# Redesigning a Helical Minibinder Against a Bacterial Protease, Step by Step

The target is the hydrogenase maturation protease, a bacterial enzyme that helps process hydrogenases into their mature form. The site considered here mixes several kinds of chemistry. Greasy side chains (L45, M48, F94, M102, L106) lie among acidic ones (E43, E98, E101), and a polar stretch around S105 and T107 borders them. A binder has to cover the grease, answer the negative charge and satisfy the polar edge, all with one small surface.

Target sequence: MKRTVVIGVGNEFRGDDGAGRMTARRLTETDLRGVDIFESSGEALSLMQCWADADRVILIDASSTGLPPGTVQRFDASQHPLPSRLFHTSTHAFSVAEAIEMARSLTALPPTVIVFGIEGANFDHGTGLTPEAEGGVSKALQHILTELS

The binder is a minibinder of 83 residues, which meets this site mainly through its helices 3 and 4.

Starting binder sequence: SRIAELRRELERAVARARREGGTDESFAEAVEIFERIAAEGKVDPEYARRAIESYRRSGDLELAAELLLFMGELVDKRDRRRQ

In silico complex, binder last:
Amino acid sequence: MKRTVVIGVGNEFRGDDGAGRMTARRLTETDLRGVDIFESSGEALSLMQCWADADRVILIDASSTGLPPGTVQRFDASQHPLPSRLFHTSTHAFSVAEAIEMARSLTALPPTVIVFGIEGANFDHGTGLTPEAEGGVSKALQHILTELS
Amino acid sequence: SRIAELRRELERAVARARREGGTDESFAEAVEIFERIAAEGKVDPEYARRAIESYRRSGDLELAAELLLFMGELVDKRDRRRQ
């Protein structure tokens, strides 16, 4: 693969919703080559600008699906939509899944799209990451480093 | 091409909407032109329509404008590749 983009998605002011961004920040501290690393709020314009002309995108986002907090799941959205229920626990006009499908319809999606979900425990304003979410960040980081090797 | 002409109309409509303070009425023309672009390019405009509404309700009018222009460009690019 020629170019890989990693995007940490979330709102850092809403507790564990900052887990994706924290994972991206830790990746920036490694000596990766051929990898561009971004942070995004998750809205479609931001995501598509970050992954423009990439051969592979890896997204990291927080989830709230009832799994044990800190659980890390890997989804391959390259050929098939993400399960919509990953993002139904909060009210918003956008989800990463919807942004991916819009980009697919416009032939603007990278050929390889991987999403890591980090299950959060607390999404309250101003609380920072819970210990469980910090553990999830460490696990996601390891999975991503393995994905890139 | 027809989509290129519509994109120039869209750019002008967005510029007018920005000058008029970004109300629902001021963006209505730009949204209509974008939907014509989507129809010409055979693209479902639903996601963009929902996104613009969300940005408008949150007061993120510049994001709404940027999305309209960016989506118009992508539809044009996809249409040219299909021909």
């Amino acid at each position: 693969m020629k170019r890989t983009v990693v995007i940490g998605v979330g709102n850092e002011f809403r507790g564990d919703d900052g887990a994706g961004r924290m994972t991206a920040r830790r990746l920036t501290e490694t000596d990766l080559r051929g990898v561009d690393i971004f942070e995004s709020s998750g809205e479609a314009l931001s995501l598509m600008q970050c992954w423009a002309d990439a051969d592979r995108v890896i997204l990291i986002d927080a989830s709230s699906t009832g799994l044990p907090p800190g659980t890390v799941q890997r989804f391959d959205a390259s050929q098939h939509p993400l399960p919509s229920r990953l993002f139904h626990t909060s009210t918003h006009a956008f989800s990463v899944a919807e942004a991916i499908e819009m980009a697919r319809s416009l032939t603007a999606l990278p050929p390889t799209v991987i999403v890591f979900g980090i299950e959060g425990a607390n999404f309250d304003h101003g609380t920072g990451l819970t210990p469980e979410a910090e553990g999830g960040v460490s696990k996601a980081l390891q999975h991503i480093l393995t994905e890139l090797s | 091409s027809r989509i290129a002409e519509l994109r120039r109309e869209l750019e002008r409509a967005v510029a007018r909407a920005r000058r008029e303070g970004g109300t629902d009425e001021s963006f209505a023309e730009a949204v209509e032109i974008f939907e014509r672009i989507a129809a010409e390019g055979k693209v479902d405009p639903e996601y963009a329509r929902r996104a613009i509404e969300s940005y408008r309700r949150s007061g993120d009018l510049e994001l709404a404008a940027e999305l309209l222009l960016f989506m118009g460009e992508l539809v044009d690019k996809r249409d040219r590749r299909r021909q």

The structures are computed models, and every effect on binding described here comes from a computed interface score, not an experiment. Each step makes one or two replacements in the working design, which changes only when a variant is predicted to improve on it. Before reading past the first sentences of a step, try to guess the result.

## Step 1: R50S and S54Y

Both replacements are in helix 3 of the binder. R50 forms a salt bridge with the target's E98, while S54 makes only slight contact with the target's A93. Serine at 50 is small and neutral; tyrosine at 54 is large and aromatic.

The R50S and S54Y variant looks like a worse binder than the working design, according to the prediction, so the working design stays as it is. The model does not settle on a reliable placement for the variant, so no new contacts can be read. Losing the positive charge opposite E98 is a plausible cause, but the pair leaves the share of S54Y unknown.

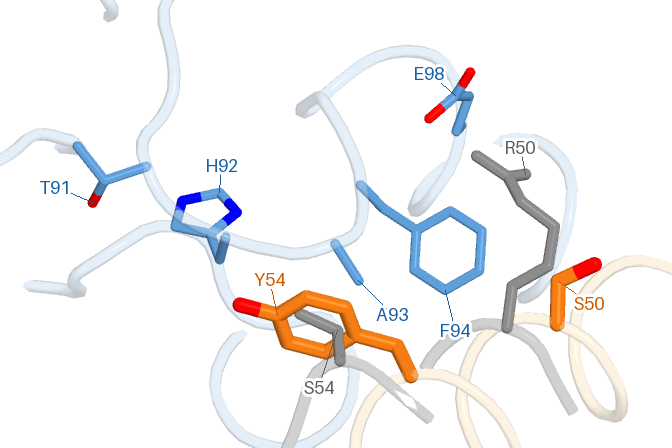
Close-up of R50S and S54Y near the target's A93, F94 and E98, with old side chains in gray, new ones in orange and target residues in blue. In every panel, a dashed line is a polar contact in that particular model; the text goes by what most predictions agree on, which may be fewer bonds.

## Step 2: R78E and R81E

These two arginines are in helix 4. R78 hydrogen-bonds to the backbone of the target's S105 and packs against L106; R81 hydrogen-bonds to the backbone of T107. Both become glutamate, which reverses their charge.

If R78E and R81E are made, binding to the target is predicted to be much poorer. The working design is kept. The variant has no dependable modelled pose, so its contacts are unknown. Glutamate is shorter than arginine and opposite in charge, so it probably cannot take over the same interactions. The two effects cannot be separated.

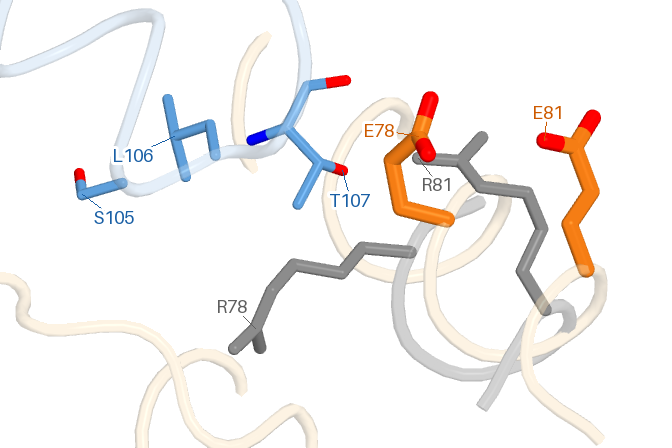
Close-up of R78E and R81E beside the target's S105, L106 and T107.

## Step 3: Y47D and R81F

Y47, in helix 3, is a broad contact residue: it lies against the target's A44, F94, E98, A99 and M102. R81 holds the backbone of T107, as before. Here aspartate replaces the tyrosine, and phenylalanine replaces the arginine.

As long as Y47D and R81F are included, the binder is predicted to underperform the working design, which therefore carries on unchanged. Again the model offers no trustworthy pose. A small, negatively charged side chain is likely a poor substitute for an aromatic ring close to both grease and E98, though R81F may contribute to the loss as well.

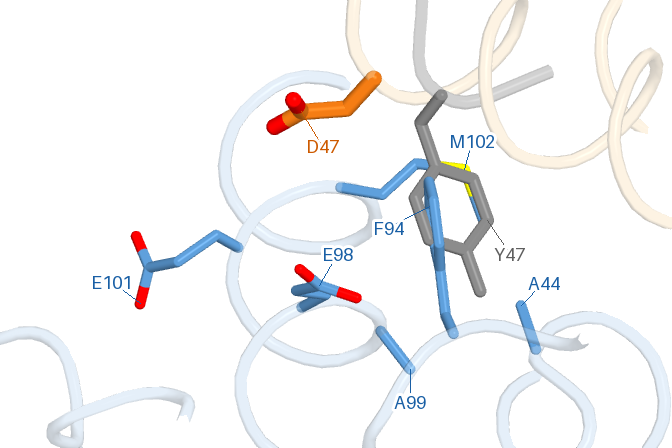
Close-up of Y47D among the target's A44, F94, E98, A99, E101 and M102.

## Step 4: R50Q

This step returns to R50 alone, with its salt bridge to the target's E98. Glutamine keeps a polar side chain but gives up the charge.

Predicted consequence of R50Q: weakened binding. The working design stands. In the model Q50 has no lasting contact with the target, and M71 of the binder, in helix 4, also loses its packing on the target's M102. Polarity alone apparently does not replace a positive charge facing E98.

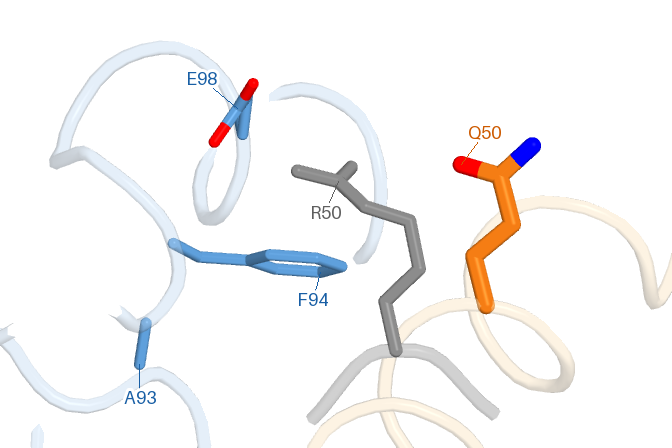
Close-up of R50Q near the target's A93, F94 and E98.

## Step 5: L74H

L74 sits in helix 4 and packs against the target's M48, L106 and A108, a nonpolar trio. Histidine brings a polar ring to that spot.

By the model's reckoning, the L74H variant is a far weaker binder than the working design, and it is set aside. Its pose is too uncertain to interpret. The likely reason is that a polar ring suits these greasy neighbors less well than leucine does.

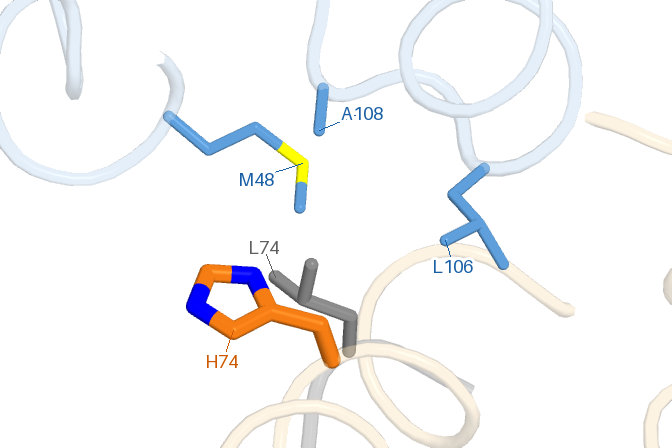
Close-up of L74H by the target's M48, L106 and A108, with the variant laid onto the earlier design's pose.

## Step 6: Y47F and R78Q

Y47 still spreads over the target's A44, F94, E98, A99 and M102, and R78 still bonds to the S105 backbone and packs on L106. Phenylalanine removes only the tyrosine's hydroxyl; glutamine removes the arginine's charge and some of its length.

The Y47F and R78Q variant looks like a worse binder than the working design in the computed ranking, so nothing carries forward. F47 keeps only the packing on M102. Q78 shifts to the T107 backbone and packs on T107, while the binder's M71 loses M102. The reduced contact of F47 may matter, but the pair does not show which replacement costs more.

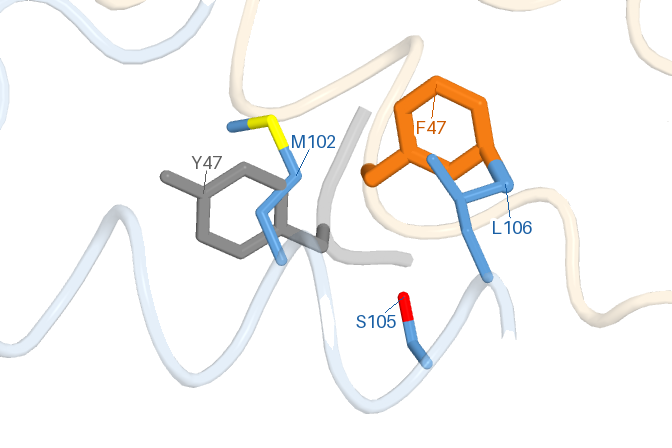
Close-up of Y47F near the target's M102, S105 and L106, with the old binder laid onto the new pose.

## Step 7: V43Q and F70R

V43, in a loop, packs on the target's L106. F70, in helix 4, packs on L45 and M48. Glutamine and arginine would put polar and charged groups at these two greasy contacts.

If V43Q and F70R are made, binding to the target is expected to be much poorer. The working design remains. No firm pose emerges for the variant. Both replacements exchange nonpolar side chains for polar ones against nonpolar partners, which probably hurts, but their individual costs stay hidden.

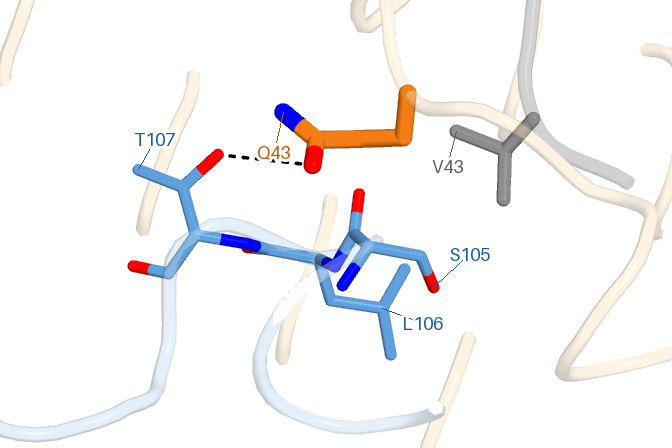
Close-up of V43Q beside the target's S105, L106 and T107.

## Step 8: S54D

S54 in helix 3, which only grazes the target's A93, is now replaced alone. Aspartate is modest in size but negatively charged.

As long as S54D is included, the binder is predicted to underperform the working design, so serine stays. The model gives no clear pose. One possible reason is that a charge finds little to favor it beside nonpolar A93 and F94.

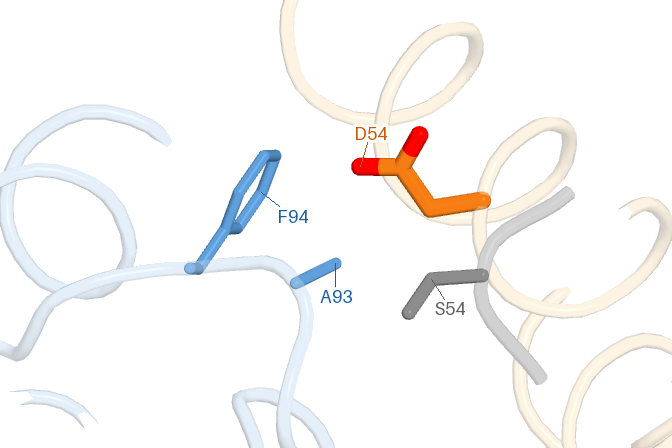
Close-up of S54D near the target's A93 and F94.

## Step 9: D44P and F70Y

D44, in a loop, has no lasting contact with the target. F70 in helix 4 packs on the target's L45 and M48. Proline takes the first position; tyrosine, which adds a hydroxyl to the same ring, takes the second.

Predicted consequence of D44P and F70Y: strengthened binding. Both replacements enter the working design. P44 now packs on the target's S105, and Y70 keeps the contacts with L45 and M48. The new P44 contact may help, but neither replacement is tested alone. Y70 does at least show that an aromatic ring with a hydroxyl can fit here.

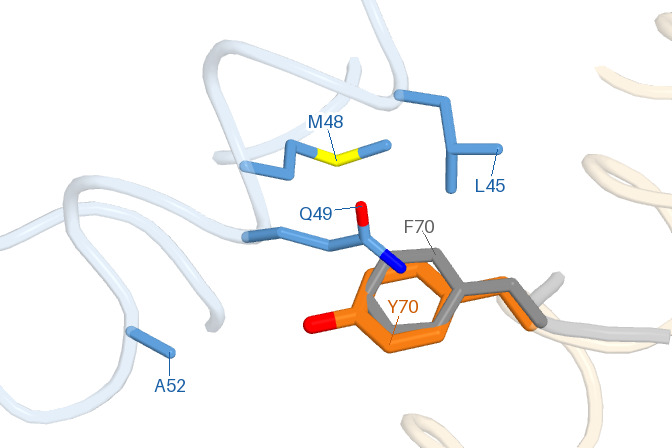
Close-up of F70Y around the target's L45, M48, Q49 and A52.

## Step 10: R50Y and A51W

In the updated design, R50 packs on the target's F94 as well as pairing with E98. Its neighbor A51 also packs on F94. Tyrosine and tryptophan would set two bulky aromatic rings side by side.

By the model's reckoning, the R50Y and A51W variant is a far weaker binder than the working design, which is left alone. The pose is unreliable. Loss of the charge opposite E98 is again a reasonable suspect; crowding by tryptophan is another, and this pair cannot tell them apart.

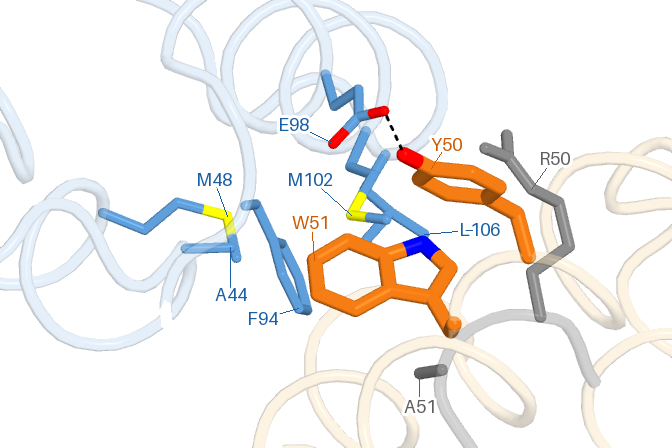
Close-up of R50Y and A51W among the target's A44, M48, F94, E98, M102 and L106.

## Step 11: G22I and L63Q

G22 lies in a loop without lasting target contact. L63, in helix 4, lightly touches the target's E43 and L45. Isoleucine and glutamine replace them.

The G22I and L63Q variant looks like a better binder than the working design, by prediction, and both replacements are carried forward. I22 still makes no lasting contact, and Q63 only brushes L45. Elsewhere, Y47 packs on E98 and Y55 gains a hydrogen bond to the L45 backbone, while S54 loses A93 and D60 comes near E43, a pairing of like charges. The direct contacts do not explain the gain, and the credit cannot be divided.

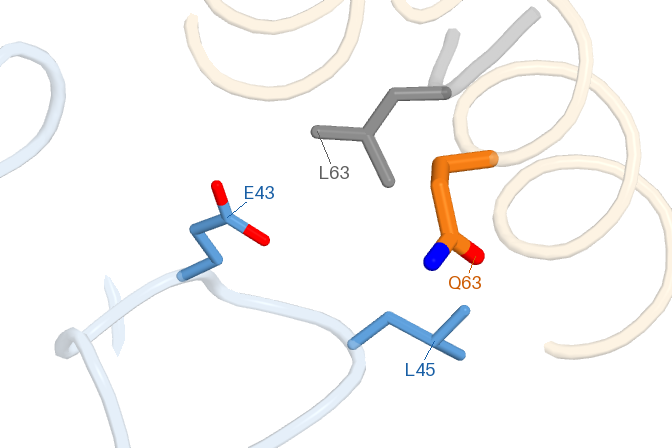
Close-up of L63Q beside the target's E43 and L45.

## Step 12: L74V and R78Q

L74 now packs on the target's L106 and A108. R78 bonds to the S105 backbone and to T107, and packs on L106 and T107. Valine is a shorter nonpolar side chain; glutamine is again the neutral replacement.

If L74V and R78Q are made, binding to the target is predicted to be much poorer. Neither is kept. V74 only skims L106 and A108, and Q78 holds just T107. The binder's R81 loses the T107 backbone and, like K77, pairs with the binder's own D53. Valine's smaller size probably leaves the greasy contact underfilled, though R78Q may share the blame.

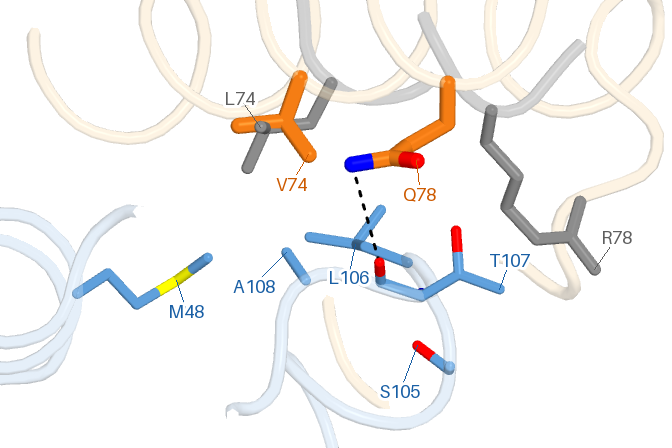
Close-up of L74V and R78Q near the target's M48, S105, L106, T107 and A108.

## Step 13: A48I

A48, in helix 3, makes slight contact with the target's M102. Isoleucine offers a much larger nonpolar surface.

As long as A48I is included, the binder is predicted to track the working design closely. With no clear gain, alanine stays. I48 does pack on M102 and L106, yet this brings no predicted benefit, and the contacts do not show what offsets it.

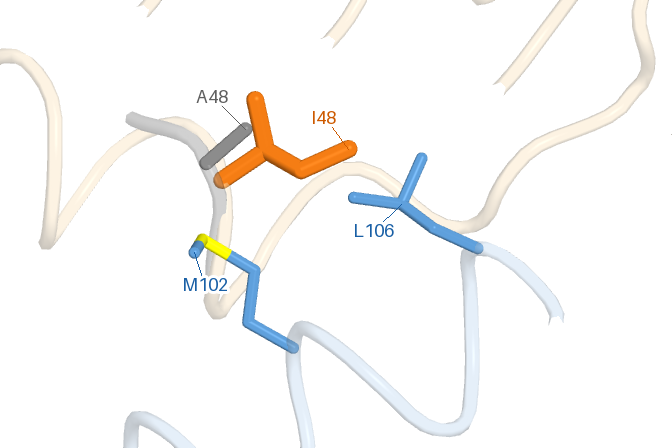
Close-up of A48I by the target's M102 and L106.

## Step 14: Y55N

Y55, in helix 3, packs on the target's E43 and L45 and hydrogen-bonds to the L45 backbone. Asparagine is polar too, but smaller and without a ring.

Predicted consequence of Y55N: weakened binding. The tyrosine is retained. N55 finds no lasting contact with the target, probably because it is too small to replace the tyrosine's reach and packing surface.

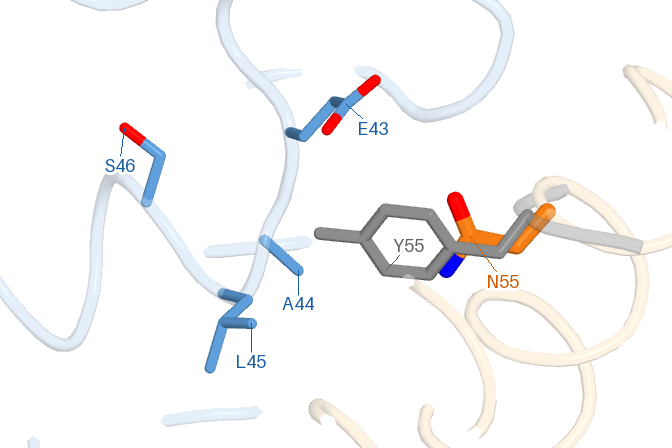
Close-up of Y55N near the target's E43, A44, L45 and S46.

## Step 15: M71W

M71, in helix 4, lightly touches the target's M102 and L106. Tryptophan is larger, flat and aromatic.

By the model's reckoning, the M71W variant is a stronger binder than the working design, and W71 joins it. W71 now packs firmly on L106. Its larger nonpolar surface is the likely reason, and since the replacement is made alone, the predicted gain belongs to it.

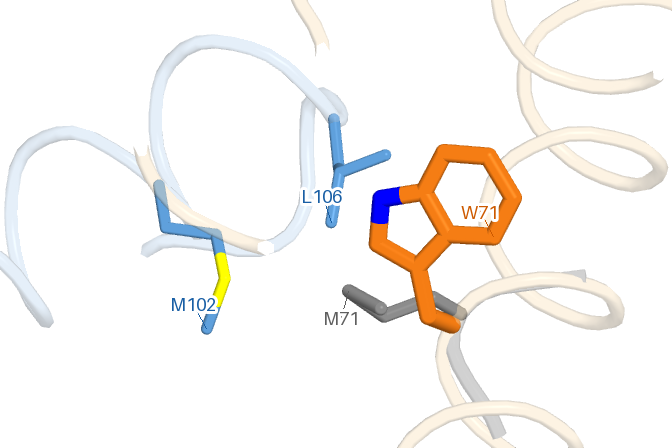
Close-up of M71W beside the target's M102 and L106.

## Step 16: R50Y

R50 packs on the target's F94 and pairs with E98. Tyrosine, seen earlier beside A51W, is now tried without it.

The R50Y variant looks like a much worse binder than the working design, by prediction, so arginine remains. The variant's pose is not dependable. An aromatic ring could in principle suit F94, but it carries no positive charge for E98, which fits the losses predicted for serine and glutamine here too.

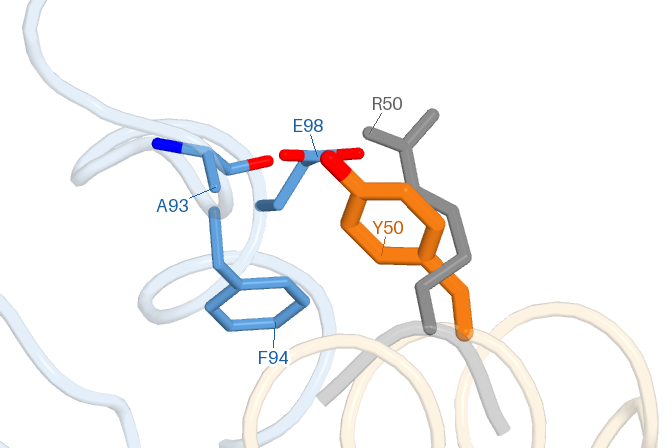
Close-up of R50Y near the target's A93, F94 and E98, with the variant laid onto the earlier design's pose.

## The final design

The best design overall is the one reached at step 15. It carries G22I, D44P, L63Q, F70Y and M71W, and is predicted to bind far better than the starting binder.

Final binder sequence: SRIAELRRELERAVARARREGITDESFAEAVEIFERIAAEGKVPPEYARRAIESYRRSGDLEQAAELLLYWGELVDKRDRRRQ

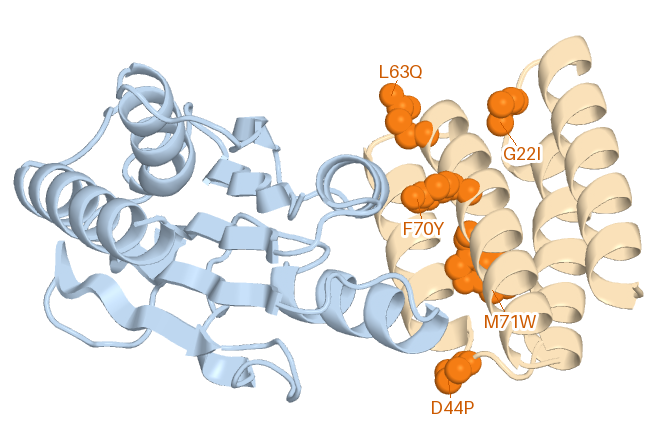
The whole final complex, with the target in pale blue, the binder in pale orange and the side chains that differ from the start as orange spheres.

## What this target wants from a binder

The predictions favor a positive charge at position 50, facing the target's E98: serine, glutamine and tyrosine all fare worse there, the last two when tested alone. Position 55 favors tyrosine, which reaches E43 and L45. Position 47 seems to favor tyrosine as well, though its replacements were always paired with others.

On helix 4, position 74 favors leucine against L106 and A108; histidine alone is predicted to be very costly, and valine fares badly alongside R78Q. Position 71 favors a large aromatic, and position 70 accepts tyrosine against L45 and M48. Arginines at 78 and 81 suit the polar edge at S105 and T107 in the models, but neither was tested alone.

What to avoid, as far as the predictions go, is losing the charge at 50, placing aspartate at 54, or putting polar groups against the greasy patch. More contact is not always better, as A48I shows. Some gains, such as that of G22I with L63Q, remain unexplained, and whether any of these designs really binds is unknown.